# Fitting a helical minibinder to a chitobiase/beta-hexosaminidase C-terminal domain-containing protein

The surface covered by this binder was a patch of mostly nonpolar loops, bordered by charged side chains and a bit of helix. It belonged to a chitobiase/beta-hexosaminidase C-terminal domain-containing protein from Alteromonadales, and the 92-residue minibinder laid two helices across it. All structures and binding effects here were computed, so experiments might disagree.

Target sequence: MDSTGIQYRLPVPGGKIESGKLVTNVAFPGLEVQYSTDSGSSWVTWTKPVEVTSAELRTVSPDGKRFSRITSVK

Starting binder: SNSSSAAEEEAMLLGDGELMKELLPYFLKSAEENKKTDPKKVKADKALFISMLEELIAELEAFIKENPGASEELRQTLKESKAILKEVKAFN

A model of the two together, with the target as the first chain:
């Protein structure tokens, strides 16, 4: 199992590409959304709409150690 | 039952318990800040947290029933998760 950081109880984030920009929503207090445009090689905290054509998304726990399952948006 | 599957499940359940403990102060702070201005958000967050906690408690109880030798850490996690659930349900 390669999922020591993945906590299946963490809700996956919502998100969509709207007018060429990634918009997300946070499912619960204290969680953050991260996105990747390089197939999970690197992750950036989402704080505002960003110009992208697609992204992978995950929720991150407050201590940064636990992640939701990944979802994709286009 | 089998060794690697049970050990993996116990580790996941322990991690879930740590997650609930970590989220509680964030829930309480957010709920207090929003209870007058956005009570719909507080209600939704409360319901989600209760659902996550009830699901975890049920899984902990099932695991312990199937594994009577379960670790003291896991039994403590069950106790703590029940205490968190009580606190969340009591929030008004």
């Amino acid at each position: 199992m390669d999922s020591t950081g993945i906590q299946y109880r963490l809700p996956v984030p919502g998100g969509k590409i709207e007018s060429g920009k990634l918009v997300t929503n946070v499912a619960f207090p204290g969680l953050e959304v991260q996105y990747s445009t390089d197939s999970g090689s690197s992750w950036v905290t989402w704080t505002k709409p960003v110009e992208v054509t697609s992204a992978e998304l995950r929720t991150v726990s407050p201590d940064g150690k636990r992640f939701s399952r990944i979802t994709s948006v286009k | 039952s089998n060794s690697s599957s049970a050990a993996e499940e116990e580790a996941m359940l322990l991690g879930d318990g740590e997650l609930m403990k970590e989220l509680l102060p964030y829930f309480l702070k957010s709920a207090e800040e929003n209870k007058k201005t956005d009570p719909k958000k507080v209600k939704a967050d409360k319901a989600l947290f209760i659902s996550m906690l009830e699901e975890l408690i049920a899984e902990l109880e099932a695991f312990i029933k199937e594994n009577p030798g379960a670790s003291e850490e896991l039994r403590q996690t069950l106790k703590e998760s029940k205490a968190i659930l009580k606190e969340v349900k009591a929030f008004n």

Each mutant was made from, and compared with, the best binder up to that point, called the parent sequence.

## Around the target's R9, L10 and P29

The first mutant combined E55Y and L56T in helix 2, where E55 formed a salt bridge with target R9 and L56 lay against the same arginine. The predicted effect on binding was detrimental. Neither new residue kept a steady hold on the target. Losing both the charge pairing and the packing probably explained this, though their shares could not be separated.

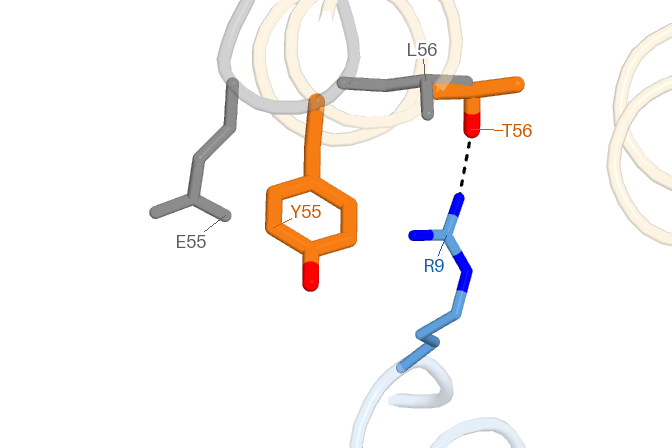
E55Y and L56T beside target R9, with old side chains in gray, new ones in orange and target residues in blue. These views use one predicted model apiece and draw its polar contacts as dashes; the text counts only contacts that most of the models share.

S30R and E59P replaced a serine touching target P29 and another glutamate paired with target R9. The computed change in binding was a large decrease. Binder R30 still met the target's proline, but P59 hardly reached the arginine. A salt bridge was gone, and proline, which lacks a backbone amide hydrogen, may also have disturbed helix 2.

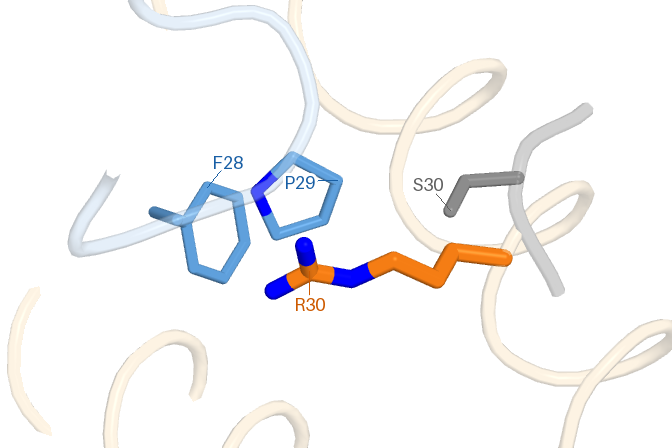
S30R beside target F28 and P29.

L19I altered a helix 1 leucine that rested on target L10. The short version of the prediction: likely worse binding. The isoleucine kept that contact and added target Y8 and R66, so the contacts offered no obvious explanation.

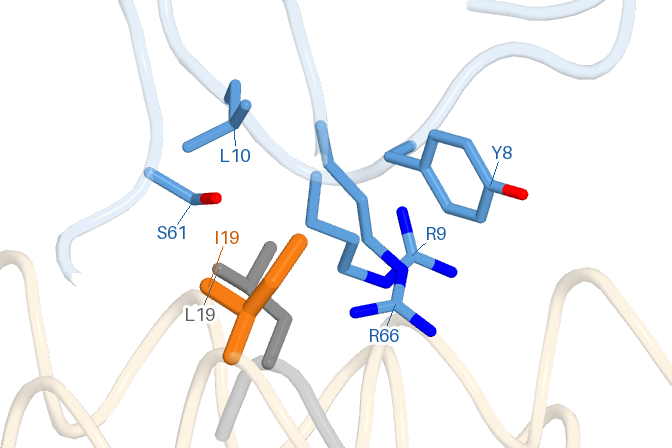
L19I among target Y8, R9, L10, S61 and R66.

## The target's proline-containing loops and the R9 edge

E22P and Y26I came together. Binder E22 touched target P62 and D63, hydrogen bonding to the latter's backbone, while binder Y26 covered target P29, G30 and P62. The modelled affinity trailed that of the parent sequence by a wide margin. The new proline made no lasting contact, and the isoleucine lost target P62. Weaker coverage of that loop, or a helix distorted by proline, could have been responsible.

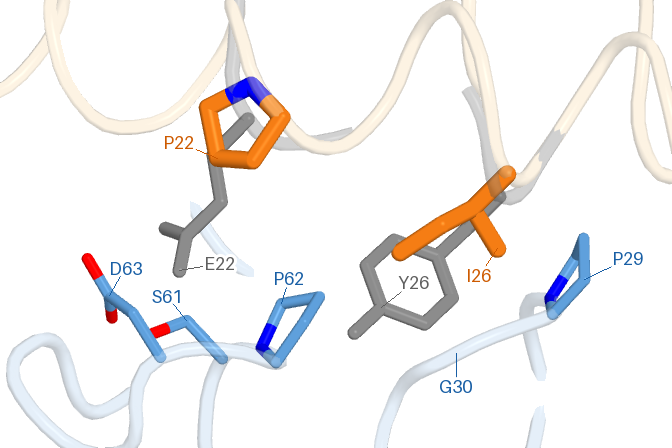
Y26I and E22P facing target P29, G30, S61, P62 and D63.

D16E and M52L changed an aspartate salt-bridged to target R9 and a methionine lying on target F28. Were the pair adopted, the target would be expected to be held more weakly. Binder E16 traded the salt bridge for a hydrogen bond to the arginine's backbone, and L52 left the aromatic ring for target R9 and P11. Both substitutions looked conservative, yet each gave up an interaction that may have mattered.

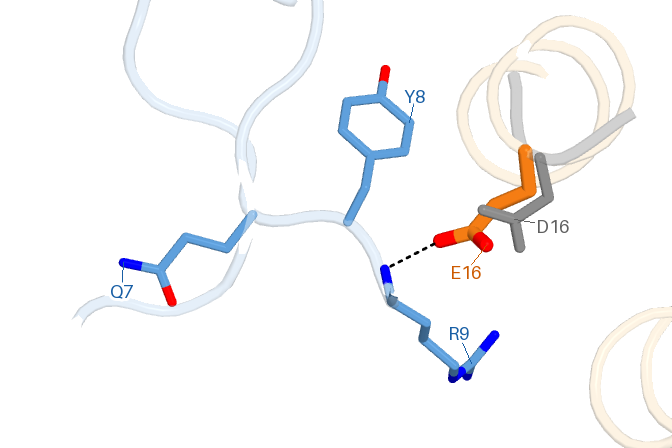
D16E beside target Q7, Y8 and R9.

D45R reversed the charge of a helix 2 residue touching target P29. Its modelled effect on binding was unfavorable. The arginine still touched that proline, leaving the cause unclear, although added positive charge might suit this arginine-bearing surface poorly.

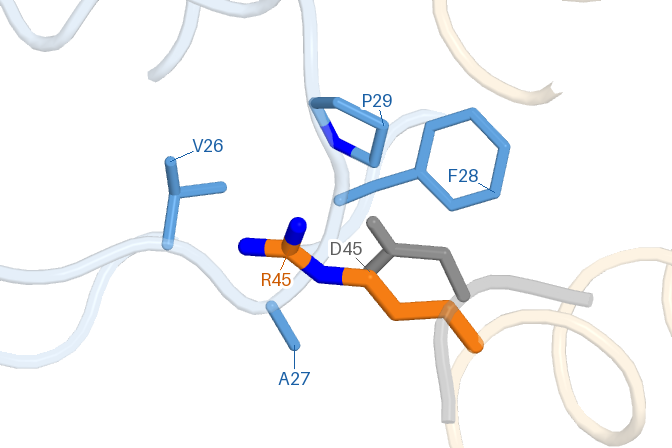
D45R near target V26, A27, F28 and P29.

E8P and M20Y replaced a glutamate with no stable target contact and a methionine that leaned on target R9. Predicted binding decreased. The tyrosine only grazed the arginine, suggesting that a rigid ring fitted less well than a flexible chain, but the proline could also have unsettled helix 1.

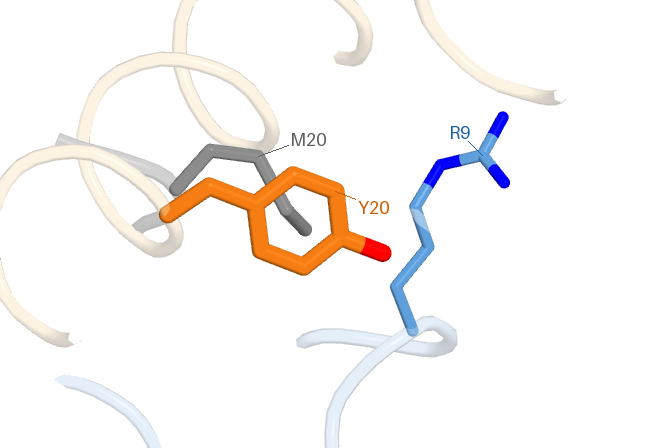
M20Y next to target R9.

Y26E put an acid in place of the ring spanning target P29, G30 and P62. In short, the prediction was likely no change in binding, so the parent sequence stayed. The glutamate kept the first two contacts, while binder D16 gained a salt bridge to target R66 and binder E22 lost its hydrogen bond to target D63. Gains and losses may have cancelled.

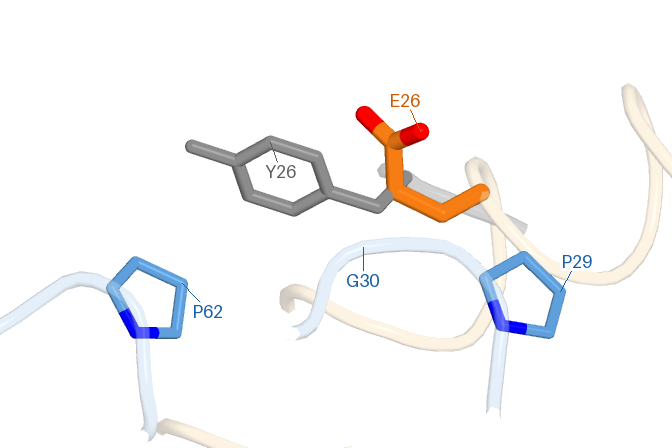
Y26E against target P29, G30 and P62.

L23W and E59W enlarged a leucine nestled among target F28, L31 and P62 and a glutamate paired with target R9. Computed affinity fell far below that of the parent sequence. The mutant could not be placed reliably on the target, so its contacts were unknown. Crowding at binder position 23 and loss of the acid were both plausible causes.

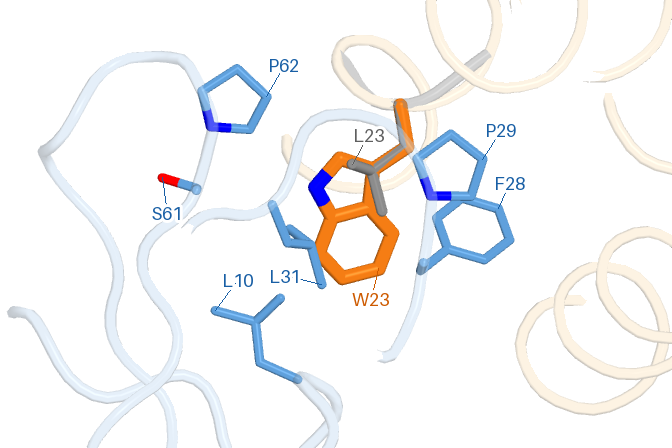
L23W, overlaid on the parent's pose, with target L10, F28, P29, L31, S61 and P62.

## From the target's R66 to its F28

G15D was paired with Y26L. The glycine only brushed target Q7 and R66, and the tyrosine lay across target P29, G30 and P62. With both adopted, the target was predicted to be held more tightly, and this mutant became the parent sequence. Binder D15 made a backbone hydrogen bond with target R66, and L26 settled against target L31. The new bond, the replacement of a flexible glycine in a helix, or the nonpolar contact could each have helped, but neither substitution was tested alone.

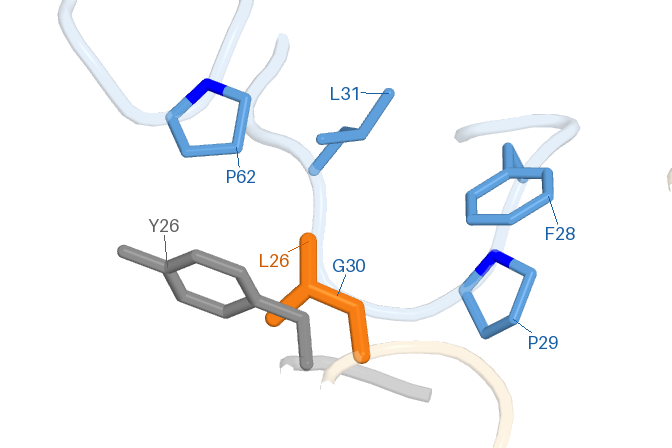
Y26L with target F28, P29, G30, L31 and P62.

D45W and F49S changed helix 2 residues that contacted target P29 and F28, respectively. The computed effect on binding was strongly detrimental. The tryptophan stayed on the proline, but the serine scarcely reached target F28, and binder M52 lost that ring too. Stripping nonpolar cover from the phenylalanine seemed the likeliest cause.

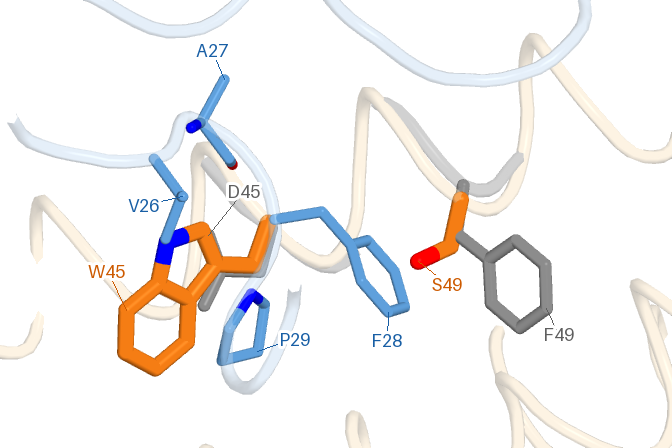
D45W and F49S opposite target V26, A27, F28 and P29.

L23I and S30L replaced the leucine among target F28, L31 and P62 and the serine on target P29. The change in predicted binding was a steep drop. Binder L30 retained its contact, but I23 kept only target F28. New polar contacts from binder D15 and D16 to target Q7 apparently could not make up for the lost packing.

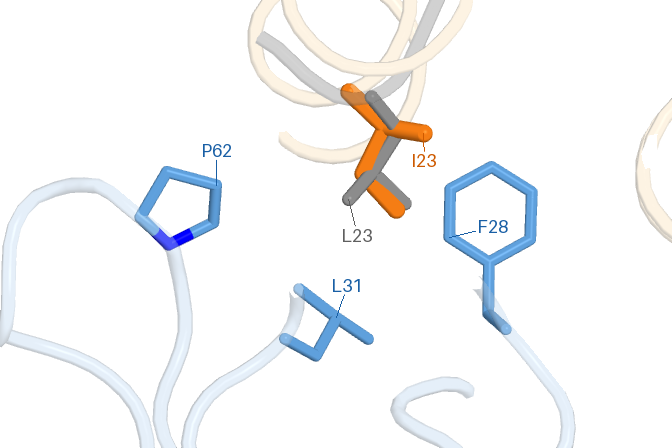
L23I, from the double mutant, with target F28, L31 and P62.

E22V and L48Y altered a glutamate on target P62, close to the like-charged D63, and a leucine on target P11 and F28. The brief answer from the prediction: likely much worse binding. Both new residues kept the packing partners, and the tyrosine added target A27. The contacts did not explain the loss, though the bigger ring may have fitted awkwardly.

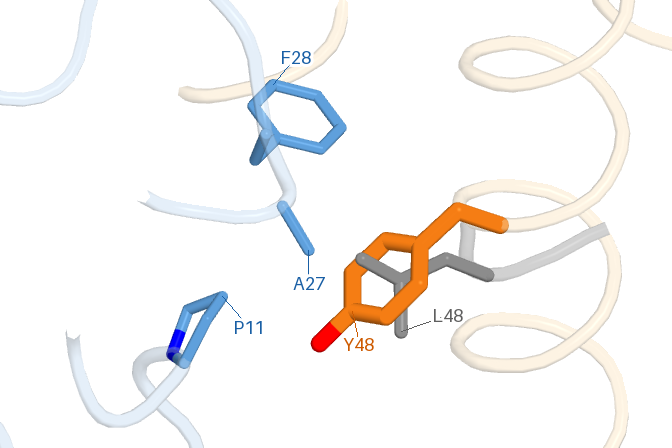
L48Y beside target P11, A27 and F28.

L23I was then made alone, again changing the leucine that touched target F28, L31 and P62. Its expected affinity lagged far behind that of the parent sequence. Once more the isoleucine reached only target F28, and this time binder M52 slipped off that ring. This substitution was thus enough to do the damage, probably because branching next to the backbone gave the wrong shape to span the two loops.

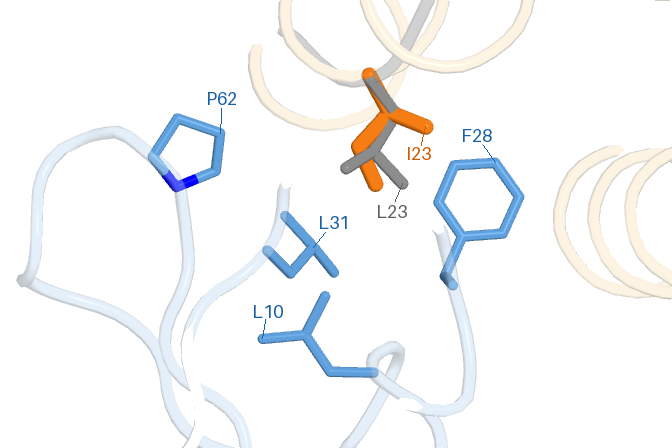
L23I alone, with target L10, F28, L31 and P62.

## Along the target's L10, P62 and F28

L19I and L26Y changed leucines that touched target R9, L10 and R66 in the first case and target L31 in the second. Had they been adopted, the predicted hold on the target would have been about equally tight, and the parent sequence was kept. Binder I19 exchanged target R9 for Q7, and Y26 recovered target P29, G30 and P62. Since L19I alone had been unfavorable earlier, the presence of binder D15, now salt-bridged to target R66, may have cushioned it.

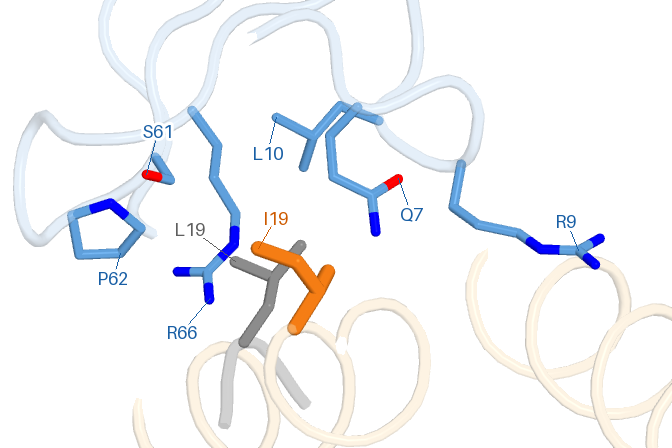
L19I among target Q7, R9, L10, S61, P62 and R66.

E22L removed the acid that sat on target P62 near the negative charge of target D63. The predicted effect on binding was favorable, and the substitution joined the parent sequence. The leucine lay against both residues, and binder L26 gained target G30 and P62. Better packing and relief of charge repulsion were likely reasons. Proline and valine had also removed this charge, but both suit helices less well, and each had come with a second substitution.

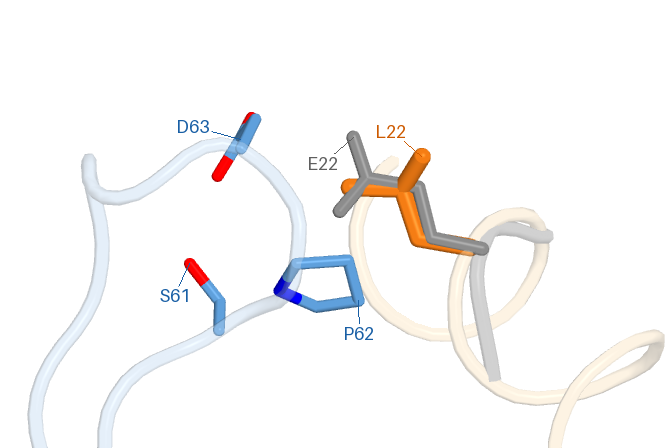
E22L against target S61, P62 and D63.

F49V shrank the helix 2 phenylalanine that met target F28. Modelled binding showed a large decrease. The valine still touched the ring, but binder L22 lost target P62 and binder L26 lost target G30. Together with the earlier serine mutant, this suggested that a small side chain could not replace the broad contact between two aromatic rings.

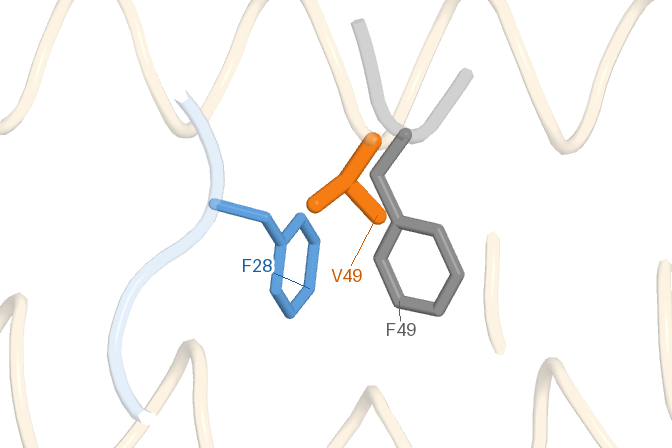
F49V next to target F28.

## The interface as a whole

The best design carried G15D, E22L and Y26L, and was predicted to bind far better than the starting binder, with a confidently modelled interface.

Final binder: SNSSSAAEEEAMLLDDGELMKLLLPLFLKSAEENKKTDPKKVKADKALFISMLEELIAELEAFIKENPGASEELRQTLKESKAILKEVKAFN

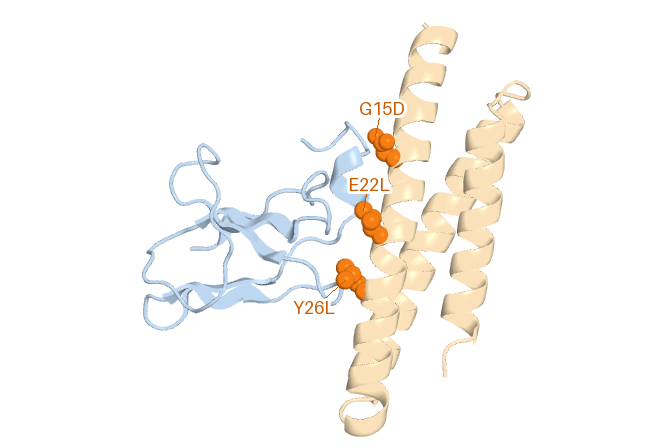
The final complex, with the target in pale blue, the binder in pale orange and side chains changed from the start as orange spheres.

The predictions favored a closely fitted nonpolar center around target F28, with leucine at binder position 23 and phenylalanine at 49, both backed by single substitutions. Binder F27, L48 and M52 completed that cluster. Around target R9, they favored acids at binder positions 16, 55 and 59, with L19, M20 and L56 packed alongside, although most of that evidence came from double mutants.

At the target's P62 and D63, leucine was preferred over glutamate at binder position 22. Aspartate at binder position 15, near target R66, was favored together with leucine at 26, a comparatively tolerant site. The predictions argued against prolines within the helices, isoleucine at 23, small residues at 49, arginine at 45 and the loss of salt bridges to target R9. Mutants that brought in bulky rings at 20, 23 or 48 also fared worse, though always with a second substitution present.